# Nanobody side chains at the surface of LYR motif-containing protein 2

The target was LYR motif-containing protein 2 from Embryophyta: MDLQGFLLRARVLKLYRQALRAARKAPHDSRAELKQVIRQEMETNRDCKDRQKIRFLISEGTERLKGLTEMLGMQGHC

The starting nanobody, numbered sequentially along its chain, was: QVQLQESGGGLVQAGGSLRLSCAASGRPSFILTYGWYRQAPGKERELVATINLAGNPTYADSVRGRFTIARDNAKNTVYLQMNSLNPEDTAVYYCNAEGFGFFGIHRYMYWGQGTQVTVSS

The predicted pose of the binder on its target:
């Protein structure tokens, strides 16, 4: 197994777990739908083997997670 | 994809009120931020109000205190309550939505077709 490929996949899975955790802080009437969207994106990208695409997903996902977390007030300093 | 449909526009006397609605439809839509914009004849489109997922609104100075934005996430609908209308509020009002796409291929902005609001003196 390629170590770099393993580490990239681990980072993607970490982002999804963090996004699902953040979704628990969403307003009650939106929580289930937000989790569904996150899971659908995870499933769509589950079998991606293209390292360049995976790096792009990590970069975009990191920015999106930061924005979502800030909007929902999860970072403690907001 | 997500489609936005505005309603509630029309003709109203100065000092009157209108309530605009914008319903989001399509496959499971998740909207982070709704916005209302308006464009009067011969003017650039301007931001009127926004409301994010947490329910925090923003308003343009010209409408603060007179307009109220609210969202109903169960109905995927955003509202703009417009009170104390004056002729300068006459414009086409557009609904805007920023949809949630966690990874880049799902990042999107949606616009409605607009609804006319006319305030007569």
């Amino acid at each position: 197994m390629d170590l770099q490929g393993f580490l990239l996949r681990a980072r993607v899975l970490k982002l999804y777990r963090q996004a699902l955790r953040a979704a628990r802080k969403a307003p009650h009437d939106s929580r289930a739908e937000l989790k569904q969207v996150i899971r659908q994106e995870m499933e769509t990208n589950r079998d991606c083997k293209d390292r360049q695409k995976i790096r792009f997903l990590i970069s975009e996902g990191t920015e999106r997670l930061k924005g979502l977390t800030e909007m929902l007030g999860m970072q403690g300093h907001c | 994809q997500v489609q936005l449909q505005e309603s509630g526009g029309g003709l109203v006397q100065a000092g009157g009120s209108l309530r605009l609605s914008c319903a989001a439809s399509g496959r499971p839509s998740f909207i982070l931020t709704y916005g209302w914009y308006r464009q009067a004849p011969g003017k650039e489109r301007e931001l009127v109000a926004t409301i994010n997922l947490a329910g925090n609104p923003t308003y343009a100075d010209s409408v603060r205190g007179r307009f109220t934005i609210a969202r109903d996430n169960a109905k995927n609908t955003v509202y703009l309550q417009m009170n104390s209308l004056n002729p300068e509020d006459t414009a086409v009002y557009y609904c805007n939505a920023e949809g949630f796409g966690f990874f880049g291929i799902h990042r999107y902005m949606y616009w409605g077709q607009g609804t006319q609001v006319t305030v007569s003196s």

All structures and effects described here are model predictions, and none was measured in an experiment.

## CDR1 and CDR2

The first mutant was S29->Y + N52->L. Binder S29 grazed target E33, and binder N52 rested on target M71. According to the model, the pair likely diminished binding. No reliable pose emerged, leaving the cause open, and the starting nanobody remained the best design so far.

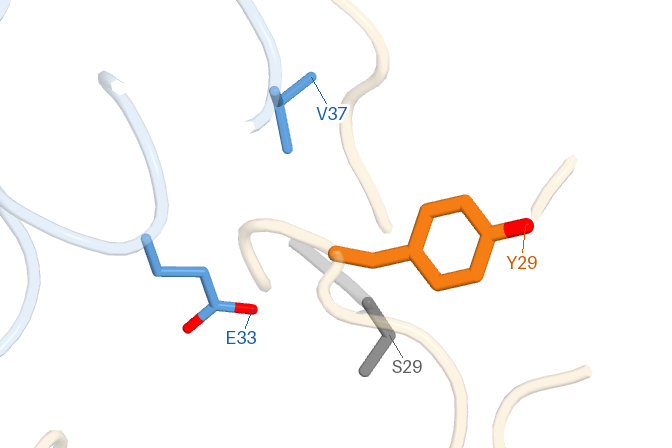
S29->Y near target E33 and V37, with the old side chain gray, the new one orange and target residues blue, as in all the close-ups. These views use one predicted model apiece and draw its polar contacts as dashes; the text counts only contacts that most of the models share.

L53->N + R107->L replaced a leucine lying against target P27 and L72, and an arginine pressed against the like-charged target R64. Predicted affinity went down, and the model could not place the binder with confidence. Any relief of charge repulsion may have been outweighed by putting a polar amide on a hydrophobic patch.

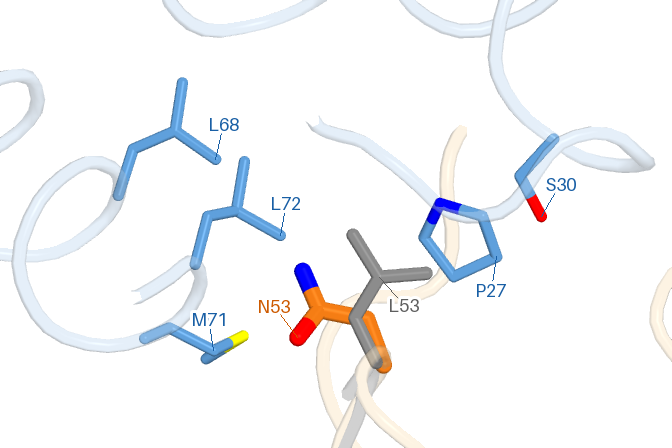
L53->N laid onto the earlier pose, near target P27, M71 and L72.

In F30->W + T33->L, the binder's phenylalanine had packed against target S30, E33 and L34, while its threonine had no consistent partner. The mutant was predicted to hold on more loosely than the starting design. Its pose was uncertain, so crowding by the larger side chains was only a guess.

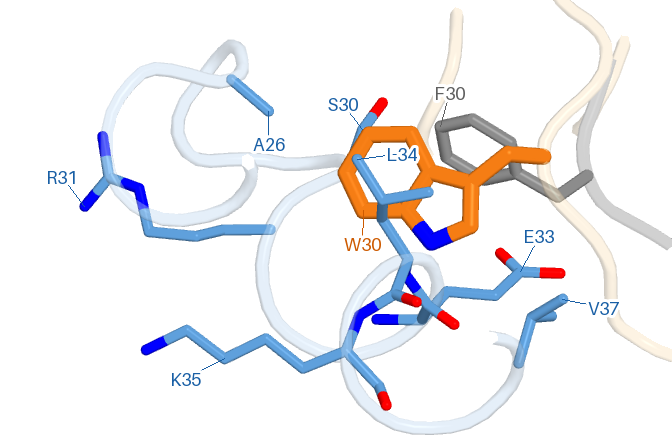
F30->W laid onto the earlier pose, near target S30, E33 and L34.

## The CDR3 phenylalanines and the surrounding loops

N52->Q + F100->I + F103->S changed the asparagine on target M71 and two CDR3 rings. Binder F100 had lain on target L34, V37, I38 and L68, and F103 on target L15, Y16 and G61, with its backbone bonded to target E41. The mutant was expected to bind less tightly. No dependable pose resulted, and giving up so much hydrophobic surface was a plausible cause.

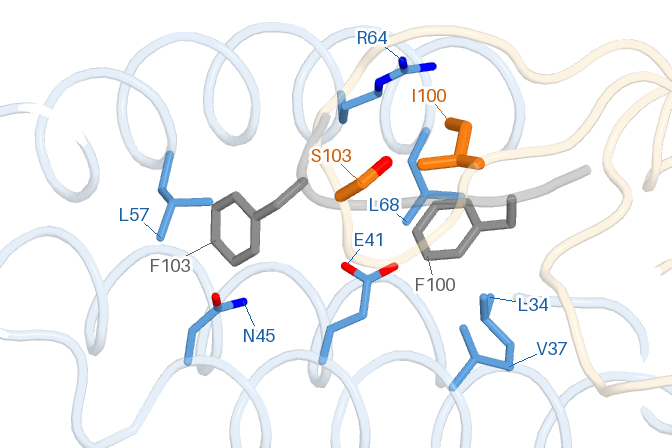
F103->S + F100->I laid onto the earlier pose, near target L34, V37, E41 and L68.

Next came F30->Q + A54->Y + F102->Y. Binder F30 sat on the target's S30 to L34 stretch, A54 brushed target M71, and F102 packed against target A19, R64 and L65 while bonding through its backbone to target E41. Computed affinity moved downward, without a trustworthy pose. A tyrosine hydroxyl might have suited the largely nonpolar site at 102 poorly, though the other replacements could equally have been responsible.

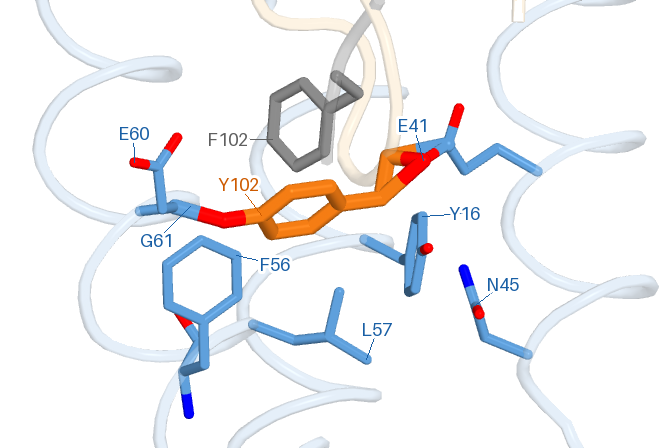
F102->Y with target Y16, E41, L57 and G61.

S29->R + G104->H altered two light contacts, the serine's with target E33 and the glycine's with target F56 and E60. This was likely a wash in the model, and it was not kept. Binder R29 only skimmed target E33 and V37, and H104 only target E60, so neither appeared to use its extra reach.

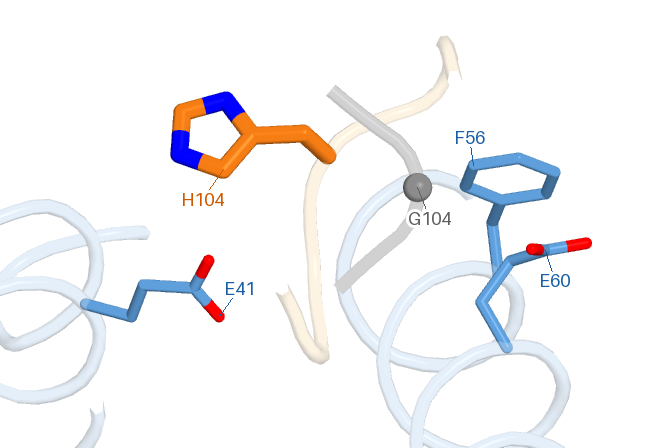
G104->H with target E41, F56 and E60.

S29->H + N52->E + F103->M revisited the serine by target E33, the asparagine on target M71 and the ring on target L15, Y16 and G61. The model suggested no real effect on binding, so the starting design stayed. Binder H29 made only glancing contact and E52 lost target M71, but M103 kept the ring's partners and backbone bond and added target L57. Elsewhere, binder N76 bonded to target E33, F102 reached target Y16, and R107 stopped packing on target R64. A flexible hydrophobe seemed a workable substitute at 103, although gains and losses may have cancelled.

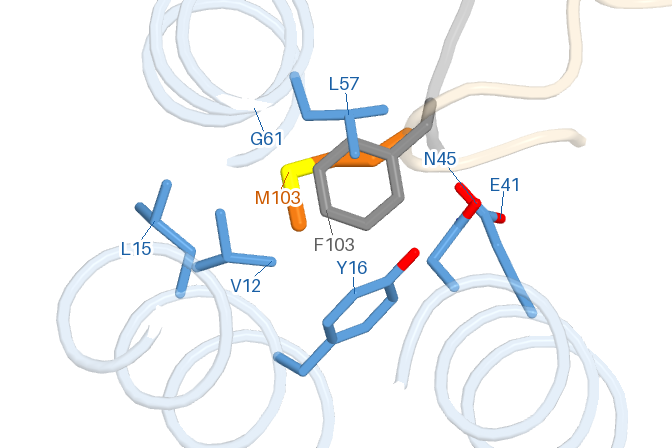
F103->M with target L15, Y16, E41, L57 and G61.

F30->W + L53->I + G101->P replaced the ring by target L34, the leucine on target P27 and L72, and a glycine whose backbone bonded to target R64. The affinity prediction fell, and the pose was unresolved. Proline could have constrained CDR3 unfavorably, but W30 had also appeared in an earlier weakened mutant.

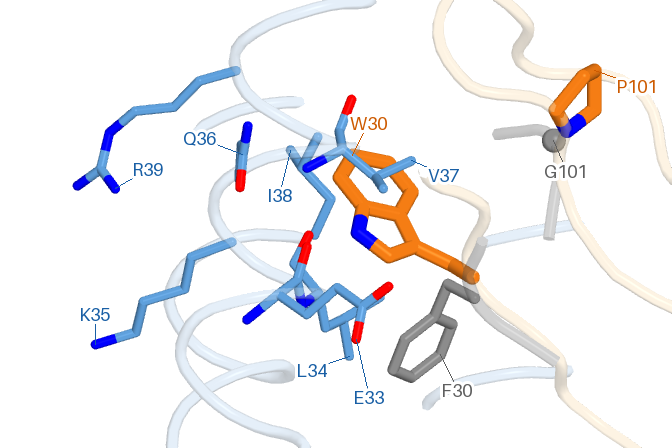
F30->W + G101->P laid onto the earlier pose, near target E33, L34, V37 and I38.

In P28->T + A54->V + F102->I, the proline had grazed target E33, the alanine had grazed target M71, and the phenylalanine had lain on target A19, R64 and L65. The mutant was predicted to hold on far more tightly and became the best design so far. Binder I102 packed against target L15, A19, G61 and L65 and kept the backbone bond to target E41. Binder V54 lightly met target P27, M71 and L72, and T28 had no steady partner.

The unchanged binder R27 now formed a salt bridge with target E33 and a hydrogen bond to target Q40, while F30 left target S30 and L34, and G101 lost its bond to target R64. Isoleucine may have fitted between the helices better, and removing proline may have let CDR1 rearrange, but the contributions could not be separated.

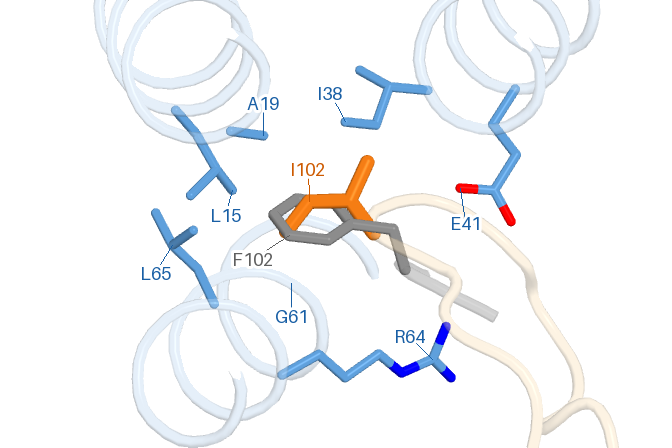
F102->I with target L15, A19, E41, G61 and L65.

## CDR1 along the target's E33 helix, with CDR2 and CDR3

On this new background, R27->L + T28->I replaced the arginine engaging target E33 and Q40, along with its uninvolved neighbor. The mutant was expected to bind far less tightly. No credible pose was found, but leucine could supply neither the charge nor the hydrogen bond, which probably mattered.

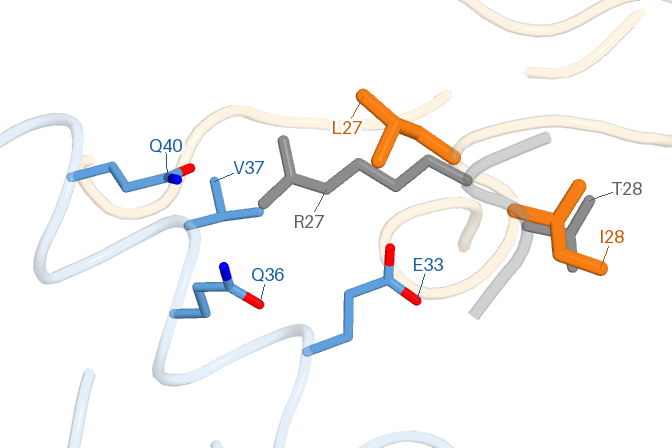
R27->L + T28->I laid onto the earlier pose, near target E33, V37 and Q40.

R27->K + F100->A changed the same arginine and the ring on target L34, I38 and L68. Modelled affinity dropped sharply, and the binder had no settled placement. Lysine kept the charge but lacked arginine's broad hydrogen-bonding group, while alanine removed most of a hydrophobic anchor. Either could have accounted for the loss.

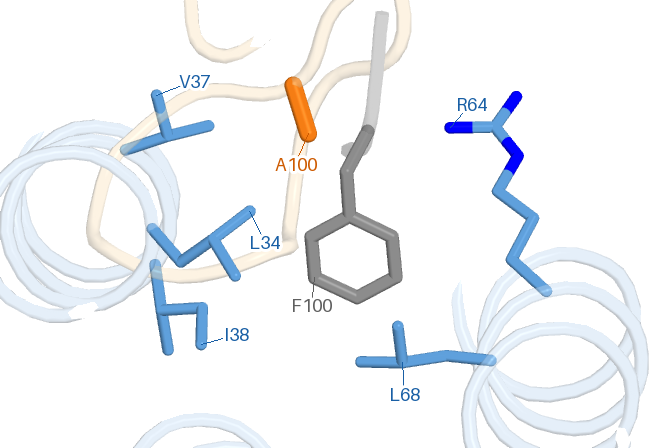
F100->A laid onto the earlier pose, near target L34, I38 and L68.

F30->H + I105->T made two side chains more polar, the first by now resting on target V37 and the second on target K53. The prediction made this a likely setback. Binder H30 still packed on target V37, but T105 only brushed target L57. Binder G101 regained its bond to target R64, while S29 lost a backbone bond to target S30 and F103 slipped off target Y16, suggesting that the cost was spread across both loops.

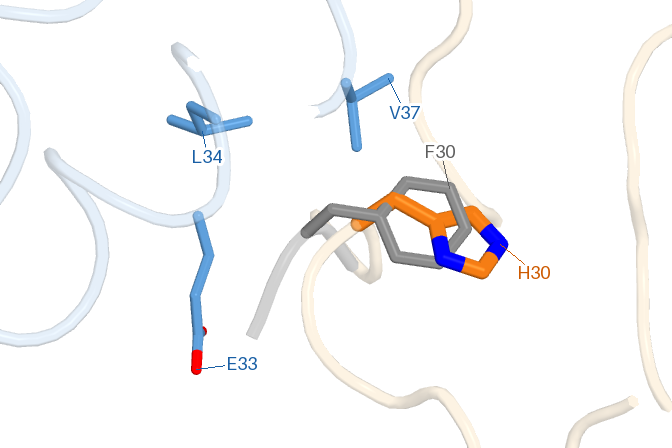
F30->H with target E33, L34 and V37.

In S29->K + L53->R + R107->K, the serine had bonded to target S30 and packed on target E33, the leucine had covered target P27 and S30, and the arginine had been near target R64. By the model's account, binding likely weakened greatly. The pose was uncertain, though long charged side chains may have fitted the two close contacts badly, and K107 retained the like charge.

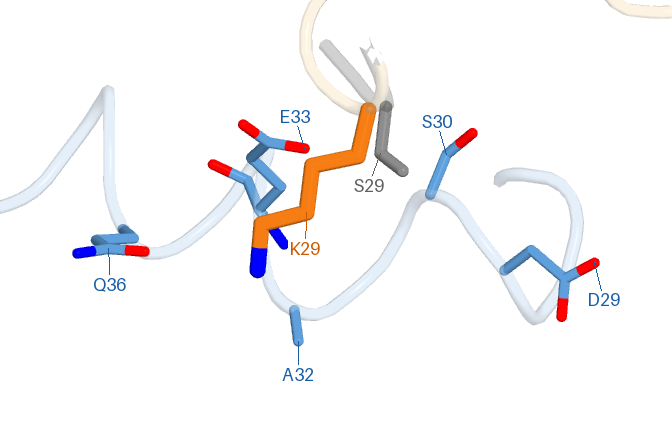
S29->K laid onto the earlier pose, near target D29, S30 and E33.

R27->N + F30->L replaced the partner of target E33 and Q40 and the ring on target V37. Predicted affinity was far down, with no convincing pose. Short, neutral asparagine could not have reproduced the salt bridge, and the leucine's own effect remained unknown.

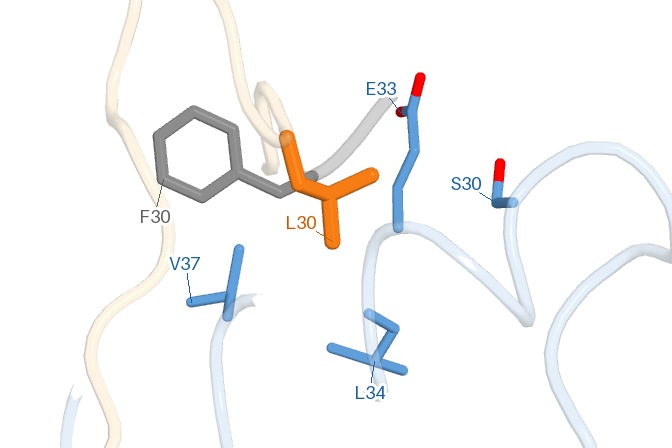
F30->L with target S30, E33, L34 and V37.

R27->Y + L32->I + F103->K changed that arginine, a leucine on target L68 and M71, and a ring now surrounded by target V12, L15, Y16, E41 and M42, its backbone bonded to target E41 and N45. The computed hold was far looser than that of the best design so far. No pose was reliable, but losing the salt bridge and placing a charge among hydrophobic residues were both plausible penalties.

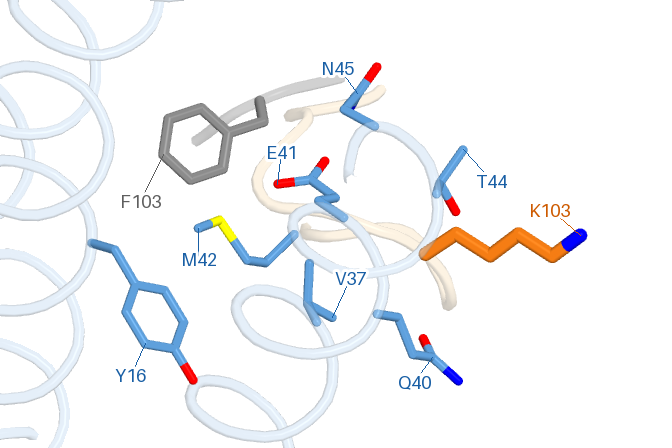
F103->K laid onto the earlier pose, near target Y16, E41, M42 and N45.

## CDR3 around target E41 and R64

T28->K + G101->D replaced a threonine without a steady contact and a glycine just touching target V37, E41 and R64. The mutant was expected to bind much less tightly, and its pose was doubtful. Aspartate may have been repelled by target E41, or the loop may have needed glycine's small size and flexibility.

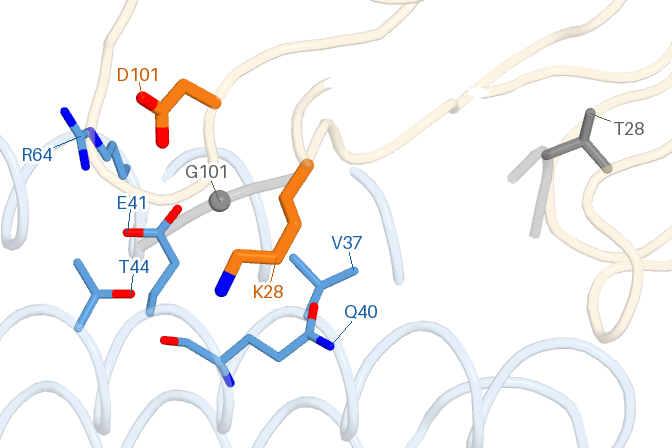
G101->D + T28->K with target V37, Q40, E41 and R64.

In G104->S + I105->T, the glycine's backbone had bonded to target E41 and R64, and the isoleucine had leaned on target K53. Predicted affinity moved upward, making this the best design so far. Binder S104 kept only the backbone bond to target R64, and T105 packed against target F56. These contacts did not clearly explain the gain. Since T105 had fared worse alongside H30, its value could not be judged apart from its companions.

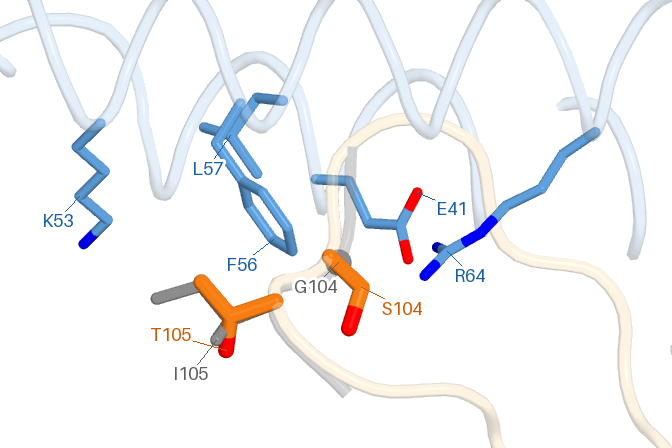
I105->T + G104->S with target E41, K53, F56 and R64.

L53->I + G99->I + G101->R replaced the leucine on target P27 and S30, a glycine with no consistent contact, and the glycine near target V37, E41 and R64. It was a likely step backward in the model and was dropped. Binder I53 met target P27 and M71, I99 found no partner, and R101 packed on target E41. Binder F30 returned to target S30 and L34, and V54 settled on target L72, but the R27 salt bridge and S29 backbone bond disappeared. The added packing apparently did not repay those polar losses.

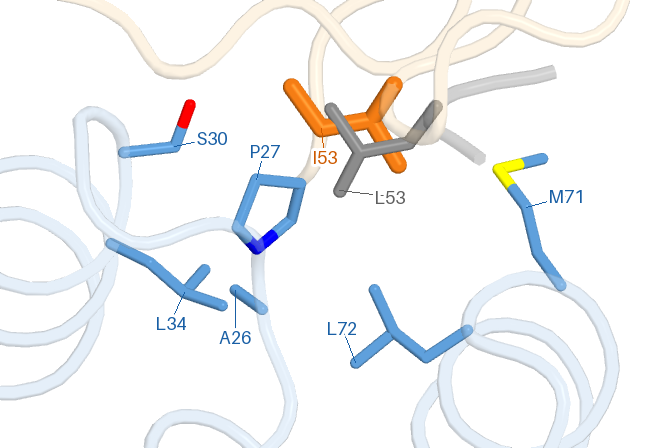
L53->I with target P27, S30, M71 and L72.

T33->V + R107->P changed a threonine at the edge of target M71 and the arginine beside target R64. The model indicated that binding was likely enhanced, and both replacements were kept. Binder V33 still only grazed target M71, P107 lightly touched target R64, and S104 gained a further hydrogen bond to that arginine. Relief of charge repulsion and a stiffer loop were reasonable explanations, though L107 had not helped in its earlier pairing with N53.

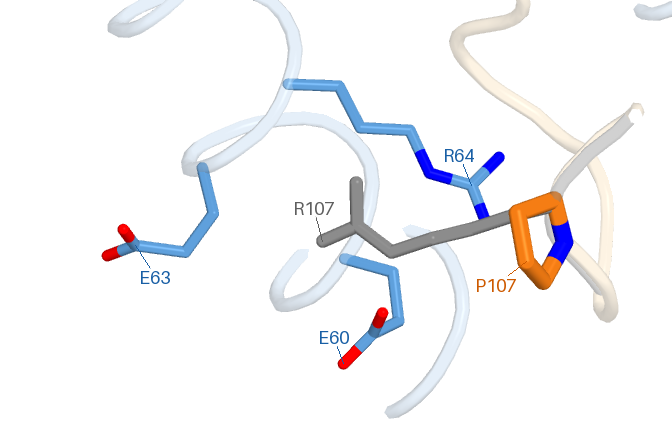
R107->P with target E60, E63 and R64.

## The interface as a whole

The best design overall carried P28->T + T33->V + A54->V + F102->I + G104->S + I105->T + R107->P. It was predicted to bind far better than the start, with a confidently modelled interface.

Its sequence was: QVQLQESGGGLVQAGGSLRLSCAASGRTSFILVYGWYRQAPGKERELVATINLVGNPTYADSVRGRFTIARDNAKNTVYLQMNSLNPEDTAVYYCNAEGFGIFSTHPYMYWGQGTQVTVSS

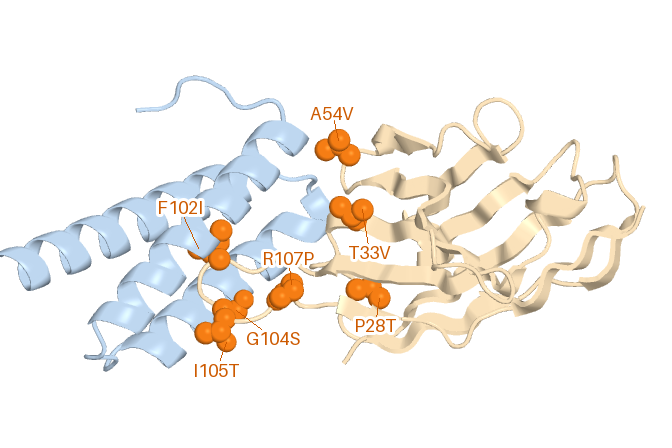
The final complex, with the target pale blue, the binder pale orange and side chains that differ from the start as orange spheres.

The predictions favored a hydrophobic CDR3 core: F100 on target L34, V37, I38 and L68, I102 on target L15, A19 and L65, and F103 on target V12, L15, Y16 and M42. Around it, the binder backbone at 102 and 103 and the Y108 side chain bonded to target E41, small polar S104 bonded to target R64, T105 met target F56, and position 107 was uncharged. In the other loops, they favored arginine at 27 for target E33 and Q40, serine at 29 against target S30, phenylalanine at 30 on target V37, asparagine at 52 on target M71, and leucine at 53 on target P27.

Every mutant here combined replacements, so the cautions apply less surely to any single position. The predictions argued against replacing binder R27, F30, L53 or G101, shrinking F100, or putting a polar or charged side chain at 103.